Engineer: The target is GTP cyclohydrolase from a Bacteroidales bacterium, and the binder is an antibody Fv. Residues are numbered straight along each chain.

Target sequence: MFLVLVTYIKPIEDVDAHLANHRAYLDKFYSTGNLICSGPQNPRTGGLLLANFANTNEVWNFIHNDPYYLNQIADYKIVAFNPVKYAKGFEQFVK

Starting VH and VL: VH: EVQLVESGGGLIQPGGSLRLSCAASGLTLSEYFMSWVRQAPGKGLEWVSVLYDDGASNYAGSVKGRFTISRDNSKNTLYLQMNSLRAEDTAVYYCARGTLRIYEDVWGQGTTVTVSS VL: DIQMTQSPSSLSASVGDRVTITCRASQSIYKLLNWYQQKPGKAPKLLIYAANNLQSGVPSRFSGSGSGTDFTLTISSLQPEDFATYYCQQTRPISGLTFGPGTKVDIK

Computed backbone of the complex, before any changes:
């Protein structure tokens, strides 16, 4: 399982200009079951994604086609982890 | 000051192996993307490989399966293991530091690999 | 793979001339393009990143423009130290980080 930390490197106006395309891109990966959840940080300095991919290279492939990457809106960090403890109902996402 | 110093180049016969090293100073390698770029004699620049800050790697099609990029964080050193070397692998090999927006913003001076019978 | 071409392959110009070098990608790379200068026997040096951003320490006579597939490096007034080969590089890594073939700039 992967945590993807998104950090904005452009002003919020530029982030918002690309938001619809970014969300449309993410919808493809919700449809495939790769994305579990995502949303803005509080305060809104970036975003966070929780995802299942086969390996870290697949996460980088996902990042490199994100409208936020393509338009240089954000930087990205990846943390791979194994969930060993989780709330009831989360089992469907643990692989 | 940030410096990258390549070593391990030399003359090798086809089918042989070499391991290149890139010693870094003034930076922590694991905080950056690290790349190998090569230049054959009289030719242009050719990207070879990148190692991302999380340890994932990617390769040019011409070297995939033969070359392996890696690092040793305790020695602050990047490596390129080159196996099954061919004449077309003859080049100056540069290591470079970068980030997601800029993949090669600091370059070493290069080390020469010659693959010849 | 995204293929990169450069034009011209070489040129000769006089000191003070405006020099324009073009780079073309086989598919859209947005503004994900860098320009490098390489002098004989030396490592490449980053000039421009993300199509139009001047790297720190690079003289203001260098500028970049373009988006999508067509990009331009401009030297507004060529200086003697600008003799070099210039490379573009795409940074949309679908399958790699491809360089252009280079443009050699010689003085008349």
């Amino acid at each position: 399982m992967f945590l993807v930390l998104v950090t904005y490197i452009k002003p919020i106006e530029d982030v918002d200009a690309h938001l619809a395309n970014h969300r449309a891109y993410l919808d493809k990966f919700y449809s495939t079951g790769n994305l579990i959840c995502s949303g803005p940080q509080n305060p809104r300095t970036g975003g966070l994604l929780l995802a299942n991919f086969a390996n870290t290279n697949e996460v980088w492939n996902f990042i490199h086609n994100d409208p936020y990457y393509l338009n240089q809106i954000a930087d990205y960090k990846i943390v791979a982890f194994n969930p060993v403890k989780y709330a009831k109902g989360f089992e469907q996402f643990v692989k | 000051e940030v410096q990258l110093v390549e070593s391990g180049g030399g003359l090798i016969q086809p089918g042989g192996s070499l391991r290149l090293s890139c010693a870094a100073s003034g930076l922590t390698l694991s905080e950056y993307f690290m790349s190998w770029v090569r230049q054959a004699p009289g030719k242009g620049l050719e990207w070879v490989s990148v190692l991302y800050d999380d340890g994932a790697s990617n390769y040019a099609g011409s070297v995939k399966g033969r070359f392996t990029i890696s690092r040793d964080n305790s020695k602050n050193t990047l490596y390129l293991q080159m196996n099954s070397l061919r004449a077309e692998d003859t080049a100056v090999y540069y290591c470079a530091r970068g980030t997601l927006r800029i993949y090669e913003d600091v370059w070493g001076q290069g080390t020469t690999v010659t693959v010849s019978s | 793979d995204i293929q990169m071409t450069q034009s011209p392959s070489s040129l000769s110009a006089s000191v003070g001339d405006r020099v324009t070098i073009t780079c073309r990608a086989s598919q859209s790379i947005y503004k994900l393009l860098n320009w490098y200068q390489q002098k004989p026997g030396k490592a490449p040096k980053l000039l421009i990143y993300a199509a139009n951003n001047l790297q720190s320490g690079v003289p203001s006579r260098f500028s970049g423009s373009g988006s999508g597939t067509d990009f331009t490096l401009t030297i507004s007034s060529l200086q003697p130290e600008d003799f070099a080969t210039y490379y573009c590089q795409q940074t949309r890594p679908i399958s790699g980080l491809t360089f252009g073939p280079g443009t050699k700039v010689d003085i008349k």

Analyst: The structures and the binding verdicts alike are computed: each verdict reflects how favorably a structure prediction model rates that variant's interface, and nothing here is measured.

Engineer: Start with VL R92W. R92 sits in CDR-L3 and lies against the target's L70. What does a broad aromatic ring do there?

Analyst: The replacement is predicted to be strongly harmful, so the starting design remains the current lead. The model finds no reliable placement for W92, so there are no new contacts to read. A likely reason is that the bulky, uncharged ring cannot stand in for a long, flexible, charged chain.

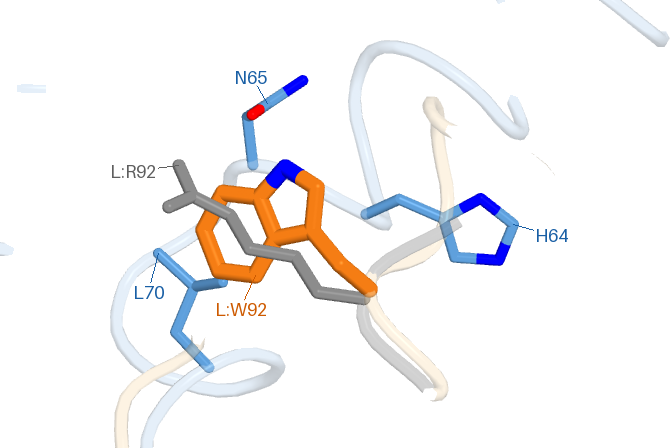
Close-up of VL R92W laid onto the earlier design's pose, with the old side chain gray, the new one orange and the target's H64, N65 and L70 blue. Here and below, any dashes link polar atoms that lie close in one sampled model; the description keeps to bonds found in a majority of the models.

Engineer: Next, three replacements together: VH S57N, VH R101Y and VL L32H. In the current lead, S57 in CDR-H2 makes a backbone H-bond to the target's N57, R101 in CDR-H3 packs against I9, and L32 in CDR-L1 covers Y69, L70 and Q72.

Analyst: The trio is expected to hurt badly, and the lead stays put. None of the three new residues is placed with confidence. L32H does put a polar ring where a greasy side chain was, but this design alone cannot say which replacement is at fault.

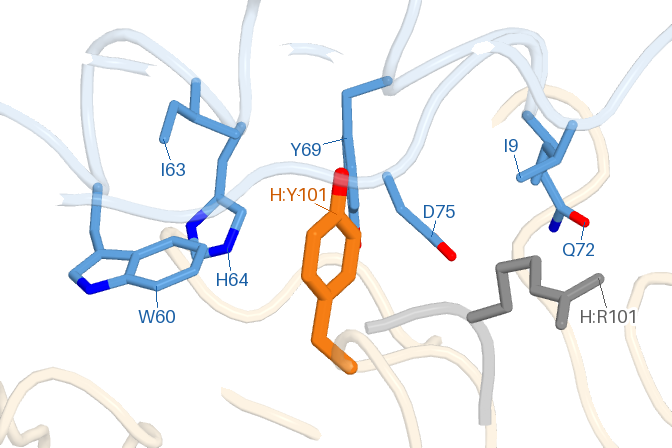
Close-up of VH R101Y from the triple design, laid onto the earlier design's pose, with the target's I9, W60, I63, H64, Y69, Q72 and D75.

Engineer: Then take VH R101Y by itself, with R101 again starting against the target's I9.

Analyst: Alone, it is still predicted to be strongly harmful, and the current lead is unchanged. Y101 gets no dependable position. The replacement trades a flexible, positively charged chain for a rigid ring, which may not suit this loop as it stands. It could account for the triple's failure, though the other two replacements are not cleared.

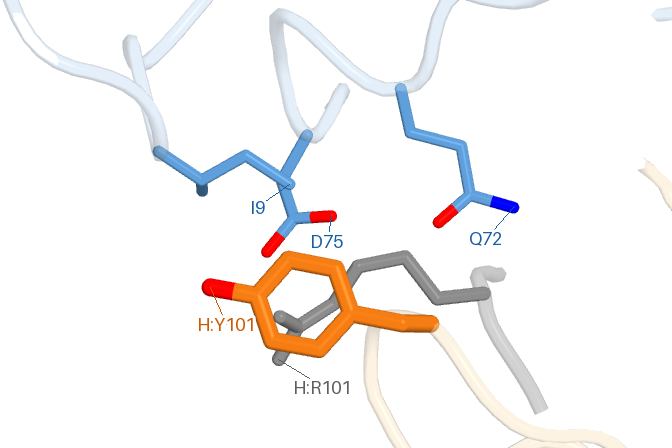
Close-up of VH R101Y laid onto the earlier design's pose, with the target's I9, Q72 and D75.

Engineer: One position earlier in CDR-H3, VH L100 packs on the target's Y69 and Y76. What about L100R?

Analyst: This one is predicted to be harmless, about level with the lead, and it is not carried forward. R100 settles against D75, and its side chain H-bonds to the backbone of Y76. Meanwhile VH D53 loses its salt bridge with K77, and VH Y103 loses its H-bonds to H64 and Y69. The attraction between R100 and acidic D75 is probably offset by those losses.

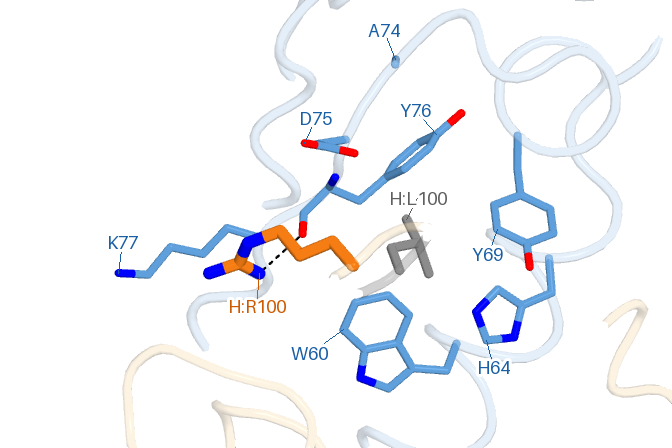
Close-up of VH L100R with the target's W60, H64, Y69, A74, D75, Y76 and K77.

Engineer: In CDR-H2, VH Y52 packs on the target's W60 and H64. Does Y52W, a larger aromatic, do the same job?

Analyst: It is expected to hurt severely, so Y52 stays. The model cannot settle W52 against the target. Both residues are aromatic, so the extra bulk or the missing hydroxyl is the likelier problem.

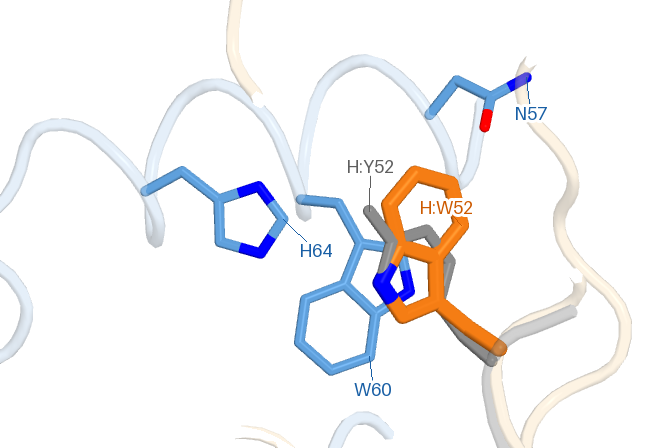
Close-up of VH Y52W with the target's N57, W60 and H64.

Engineer: Back to VL R92, which still rests on the target's L70. This time the replacement is R92N, small and polar.

Analyst: N92 is predicted to be strongly harmful too, and the lead keeps R92. Its position is left unresolved. N is much shorter than R and carries no charge. Since large W and small N both fail, the site seems to favor R's combination of reach and charge.

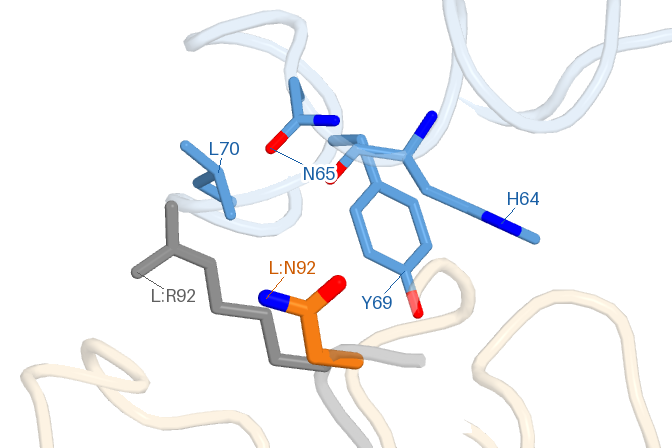
Close-up of VL R92N laid onto the earlier design's pose, with the target's H64, N65, Y69 and L70.

Engineer: VH L100 again, against the target's Y69 and Y76, but now as L100Y.

Analyst: A large loss is predicted, and the current lead stands. No trustworthy contacts emerge for Y100. L100R was tolerated, so size alone is a poor explanation; a rigid ring may adapt less easily here than R's flexible chain.

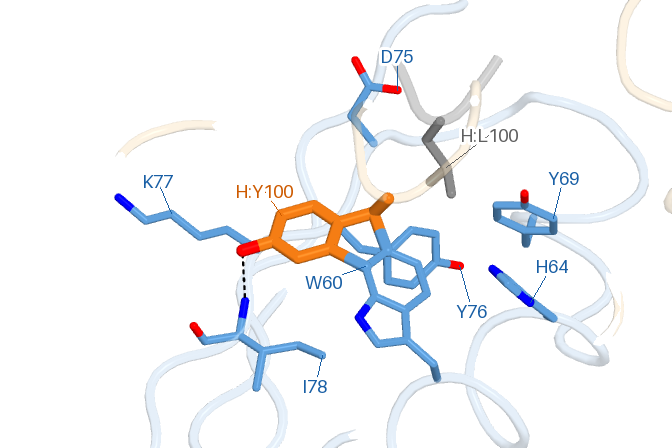
Close-up of VH L100Y with the target's W60, H64, Y69, D75, Y76, K77 and I78.

Engineer: Three VH replacements now: E31D, D54E and Y103D. E31 in CDR-H1 has no lasting contact with the target. D54 in CDR-H2 H-bonds to W60 and packs on it, while Y103 in CDR-H3 H-bonds to H64 and Y69.

Analyst: Together they are expected to hurt badly, and the lead is retained. All three new side chains lack a confident placement. Y103D removes an aromatic ring and adds a negative charge, while D54E lengthens an acid already in contact. Either could matter, and the design does not separate them.

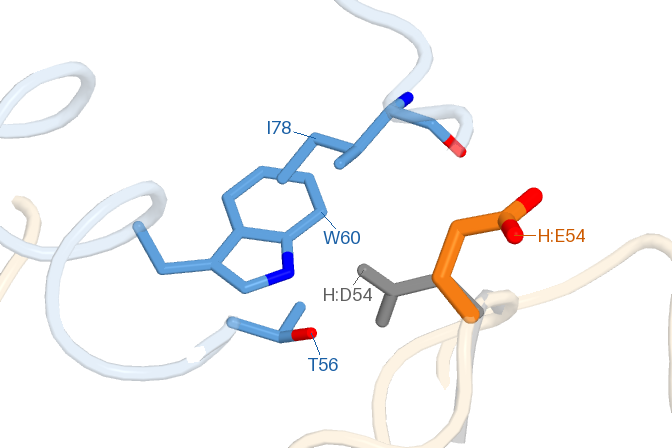
Close-up of VH D54E from the triple design, laid onto the earlier design's pose, with the target's T56, W60 and I78.

Engineer: Another set: VH F33I, VH D53M and VL A50Q. F33 packs on the target's W60, D53 forms a salt bridge with K77, and A50 in CDR-L2 only grazes Q72.

Analyst: The set is predicted to be harmless, with no real change, so the lead does not move. I33 and M53 make no stable contact with the target, whereas Q50 now packs on Q72. VH Y52 gains an H-bond to H64 as Y103 loses its own. Gains and losses may simply balance, which does not show that each replacement is neutral alone.

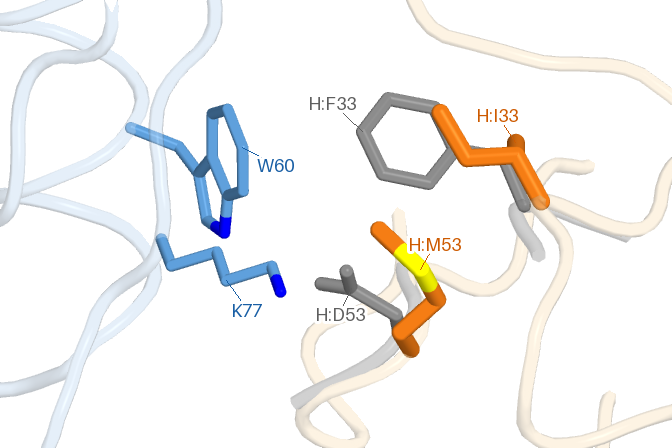
Close-up of VH F33I and VH D53M with the target's W60 and K77.

Engineer: VL Y30 in CDR-L1 packs on the target's L70. What happens with Y30L?

Analyst: It is predicted to be strongly harmful, leaving Y30 in the lead. The model gives L30 no firm position. Although L is greasy enough to sit beside L70, it lacks the broad aromatic face of Y, and that is a plausible cause.

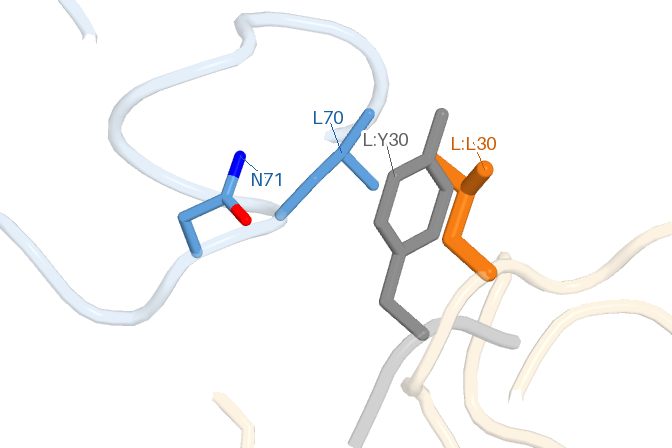
Close-up of VL Y30L with the target's L70 and N71.

Engineer: Now VH S57N, L100I and Y103W together. S57 makes its backbone H-bond to the target's N57, L100 packs on Y69 and Y76, and Y103 H-bonds to H64 and Y69.

Analyst: This combination is predicted to be clearly helpful and becomes the current lead. VH N57 keeps the backbone H-bond. I100 now touches W60, H64, Y69, D75 and Y76, while W103 packs on H64 and still H-bonds to Y69. Y52 gains an H-bond to H64, D54 gains one to T56, and A56 reaches N57. Fuller nonpolar packing in CDR-H3 may help, but the credit cannot be divided among the three.

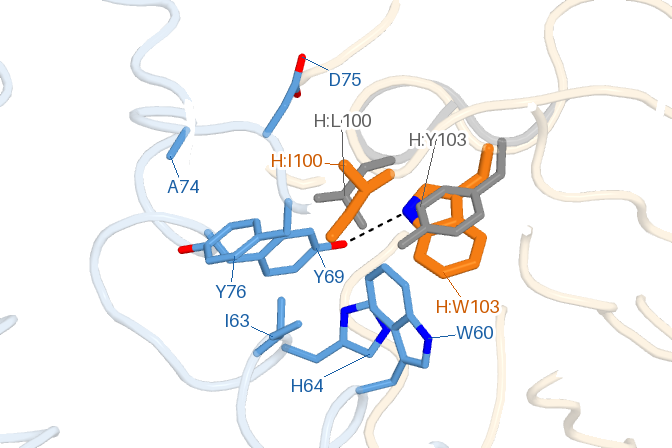
Close-up of VH L100I and VH Y103W with the target's W60, I63, H64, Y69, A74, D75 and Y76.

Engineer: From that lead, VH R101F. R101 now packs on the target's I9 and D75.

Analyst: F101 is expected to help clearly, and this design takes over as the current lead. The ring packs on I9, Y69 and Q72. Elsewhere, the side chain of VH N57 gains an H-bond to the target's N57, VL K31 gains a backbone H-bond to Q72, and D54 shifts its packing from W60 to I78. I100 and W103 both give up packing on H64. A nonpolar ring suits I9 and Y69; R101Y failed, but in an earlier CDR-H3 setting.

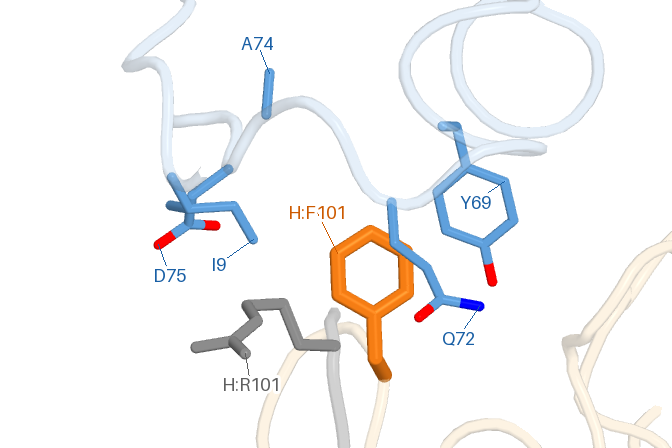
Close-up of VH R101F with the target's I9, Y69, Q72, A74 and D75.

Engineer: Does that position need a ring, or just a greasy side chain? Try VH F101I, replacing the F that covers the target's I9, Y69 and Q72.

Analyst: It is predicted to be strongly harmful, so F101 is kept. I101 has no settled pose. I is nonpolar but smaller and not aromatic, which suggests that F's ring matters in this setting.

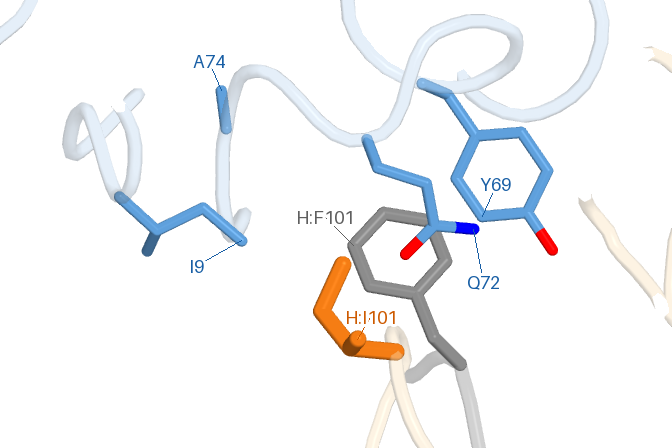
Close-up of VH F101I with the target's I9, Y69, Q72 and A74.

Engineer: VH A56 in CDR-H2 touches the target's T56, N57 and W60. A56S adds only a hydroxyl.

Analyst: Small as it is, the replacement is expected to hurt severely, and the lead holds on to A56. S56 is not placed reliably. The added polarity may be unwelcome in this close contact, though the missing contacts leave that uncertain.

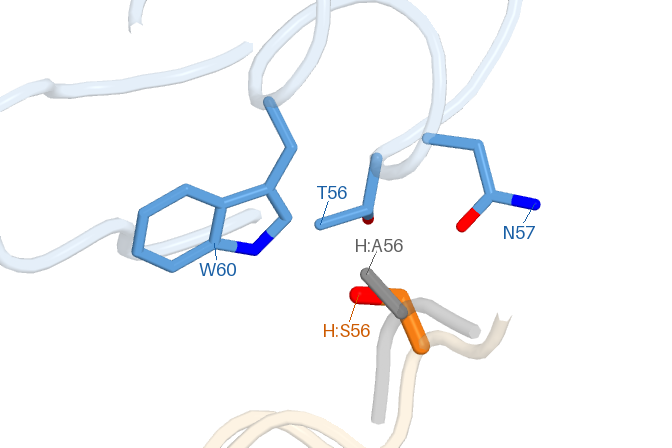
Close-up of VH A56S with the target's T56, N57 and W60.

Engineer: Next come VH N57R, VL R92Q and VL P93L. VH N57 H-bonds to the target's N57 through both backbone and side chain, R92 packs on L70, and P93 packs on H64 and Y69.

Analyst: As a group they are predicted to be strongly harmful, and the lead is unchanged. None of the new residues finds a dependable position. R92Q removes a charge, as R92W and R92N did, but N57R and P93L could be equally responsible.

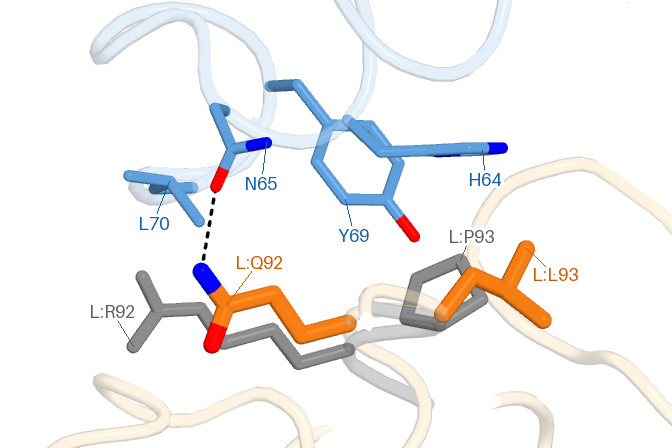
Close-up of VL R92Q and VL P93L with the target's H64, N65, Y69 and L70.

Engineer: VH F33 packs on the target's W60. Consider F33L alone.

Analyst: It is predicted to be harmful, plainly but not drastically, so F33 stays. L33 makes no lasting contact with the target. VH D53 loses its salt bridge with K77, and D54 loses its H-bond to T56 and its packing on I78; a new backbone H-bond from I100 to Y69 does not make up for this. Losing the aromatic partner for W60 is a likely cause.

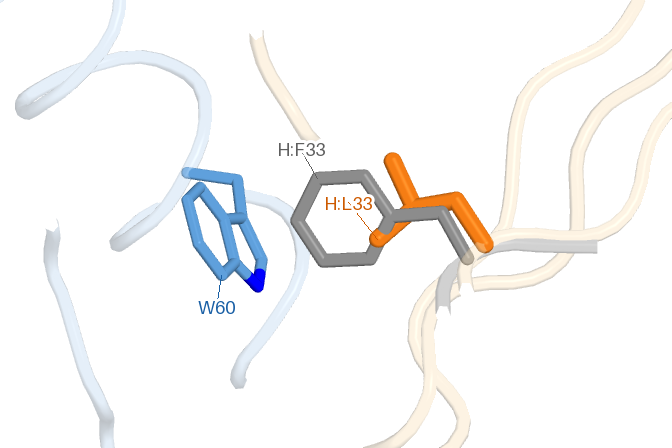
Close-up of VH F33L with the target's W60.

Engineer: Now VH E31K, VH I100L and VL L32V. E31 comes only marginally near the target's K77, I100 packs on W60, Y69, D75 and Y76, and L32 packs on Y69, L70 and Q72.

Analyst: The trio is expected to hurt badly, and nothing is carried forward. The model is unsure of all three placements. E31K puts a positive charge near K77, which could repel it, but reshaping I100 or trimming L32 may matter as much.

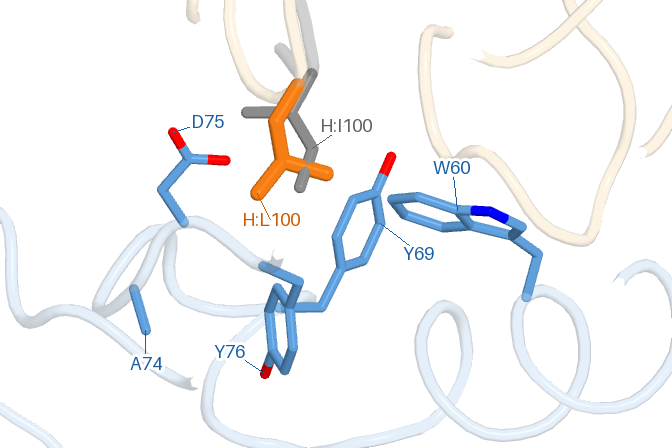
Close-up of VH I100L from the triple design, laid onto the earlier design's pose, with the target's W60, Y69, A74, D75 and Y76.

Engineer: VH D54 H-bonds to the target's T56 and W60 and packs on I78. What does D54G do?

Analyst: It is predicted to be strongly harmful, and the lead keeps D54. G54 holds no stable contact. Y52 loses its H-bond to H64, A56 its packing on W60, and N57 its side-chain H-bond to the target's N57, while I100 gains a backbone H-bond to Y69. G has no side chain to replace D54's polar contacts, which probably explains much of the loss.

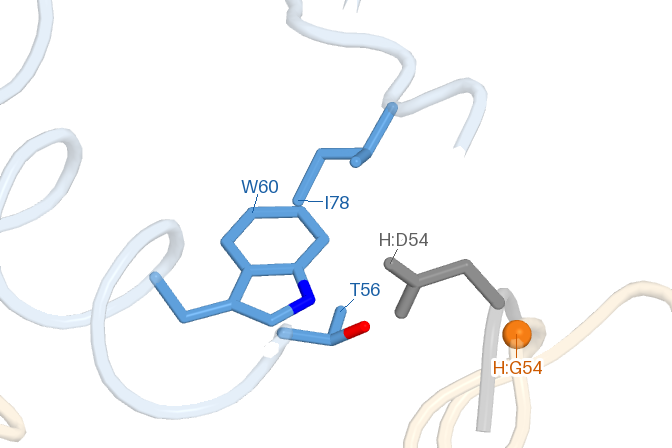
Close-up of VH D54G with the target's T56, W60 and I78.

Engineer: Which design finishes ahead, and how does it compare with the start?

Analyst: The one carrying VH S57N, L100I, R101F and Y103W. Its predicted gain over the start is large, though the modelled interface is only moderately confident.

Final VH and VL: VH: EVQLVESGGGLIQPGGSLRLSCAASGLTLSEYFMSWVRQAPGKGLEWVSVLYDDGANNYAGSVKGRFTISRDNSKNTLYLQMNSLRAEDTAVYYCARGTIFIWEDVWGQGTTVTVSS VL: DIQMTQSPSSLSASVGDRVTITCRASQSIYKLLNWYQQKPGKAPKLLIYAANNLQSGVPSRFSGSGSGTDFTLTISSLQPEDFATYYCQQTRPISGLTFGPGTKVDIK

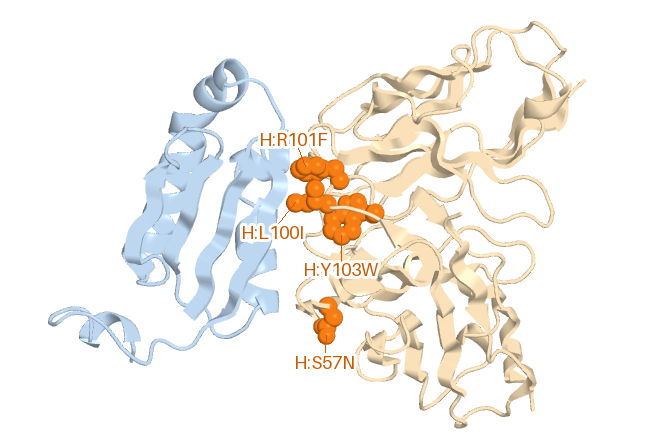
The whole final complex, with the target pale blue, the binder pale orange and the side chains that differ from the start shown as orange spheres.

Engineer: What does this target want from a binder?

Analyst: The predictions favor a mostly nonpolar, aromatic surface with a few well-placed polar groups. In VH, keep Y52 and F33 against W60; F33L hurts, and F33I was tolerated only in a combination. Keep A56 small and nonpolar, and D54 acidic for its H-bonds to T56 and W60. D53 can pair with K77, but designs without that salt bridge sometimes held level.

In CDR-H3, I100 and W103 belong to a helpful combination, so their separate worth is unproven. F101 suits I9, Y69 and Q72 in that setting, where I fails; Y failed in the earlier one. N57 fits the H-bonding site at the target's N57, though its own contribution is not isolated.

In VL, keep Y30's ring and R92's long, charged chain near L70. L32 and P93 supply nonpolar packing around Y69, but their replacements were tried only in groups. Avoid trimming D54, adding polarity at A56, or swapping R92 for an uncharged residue.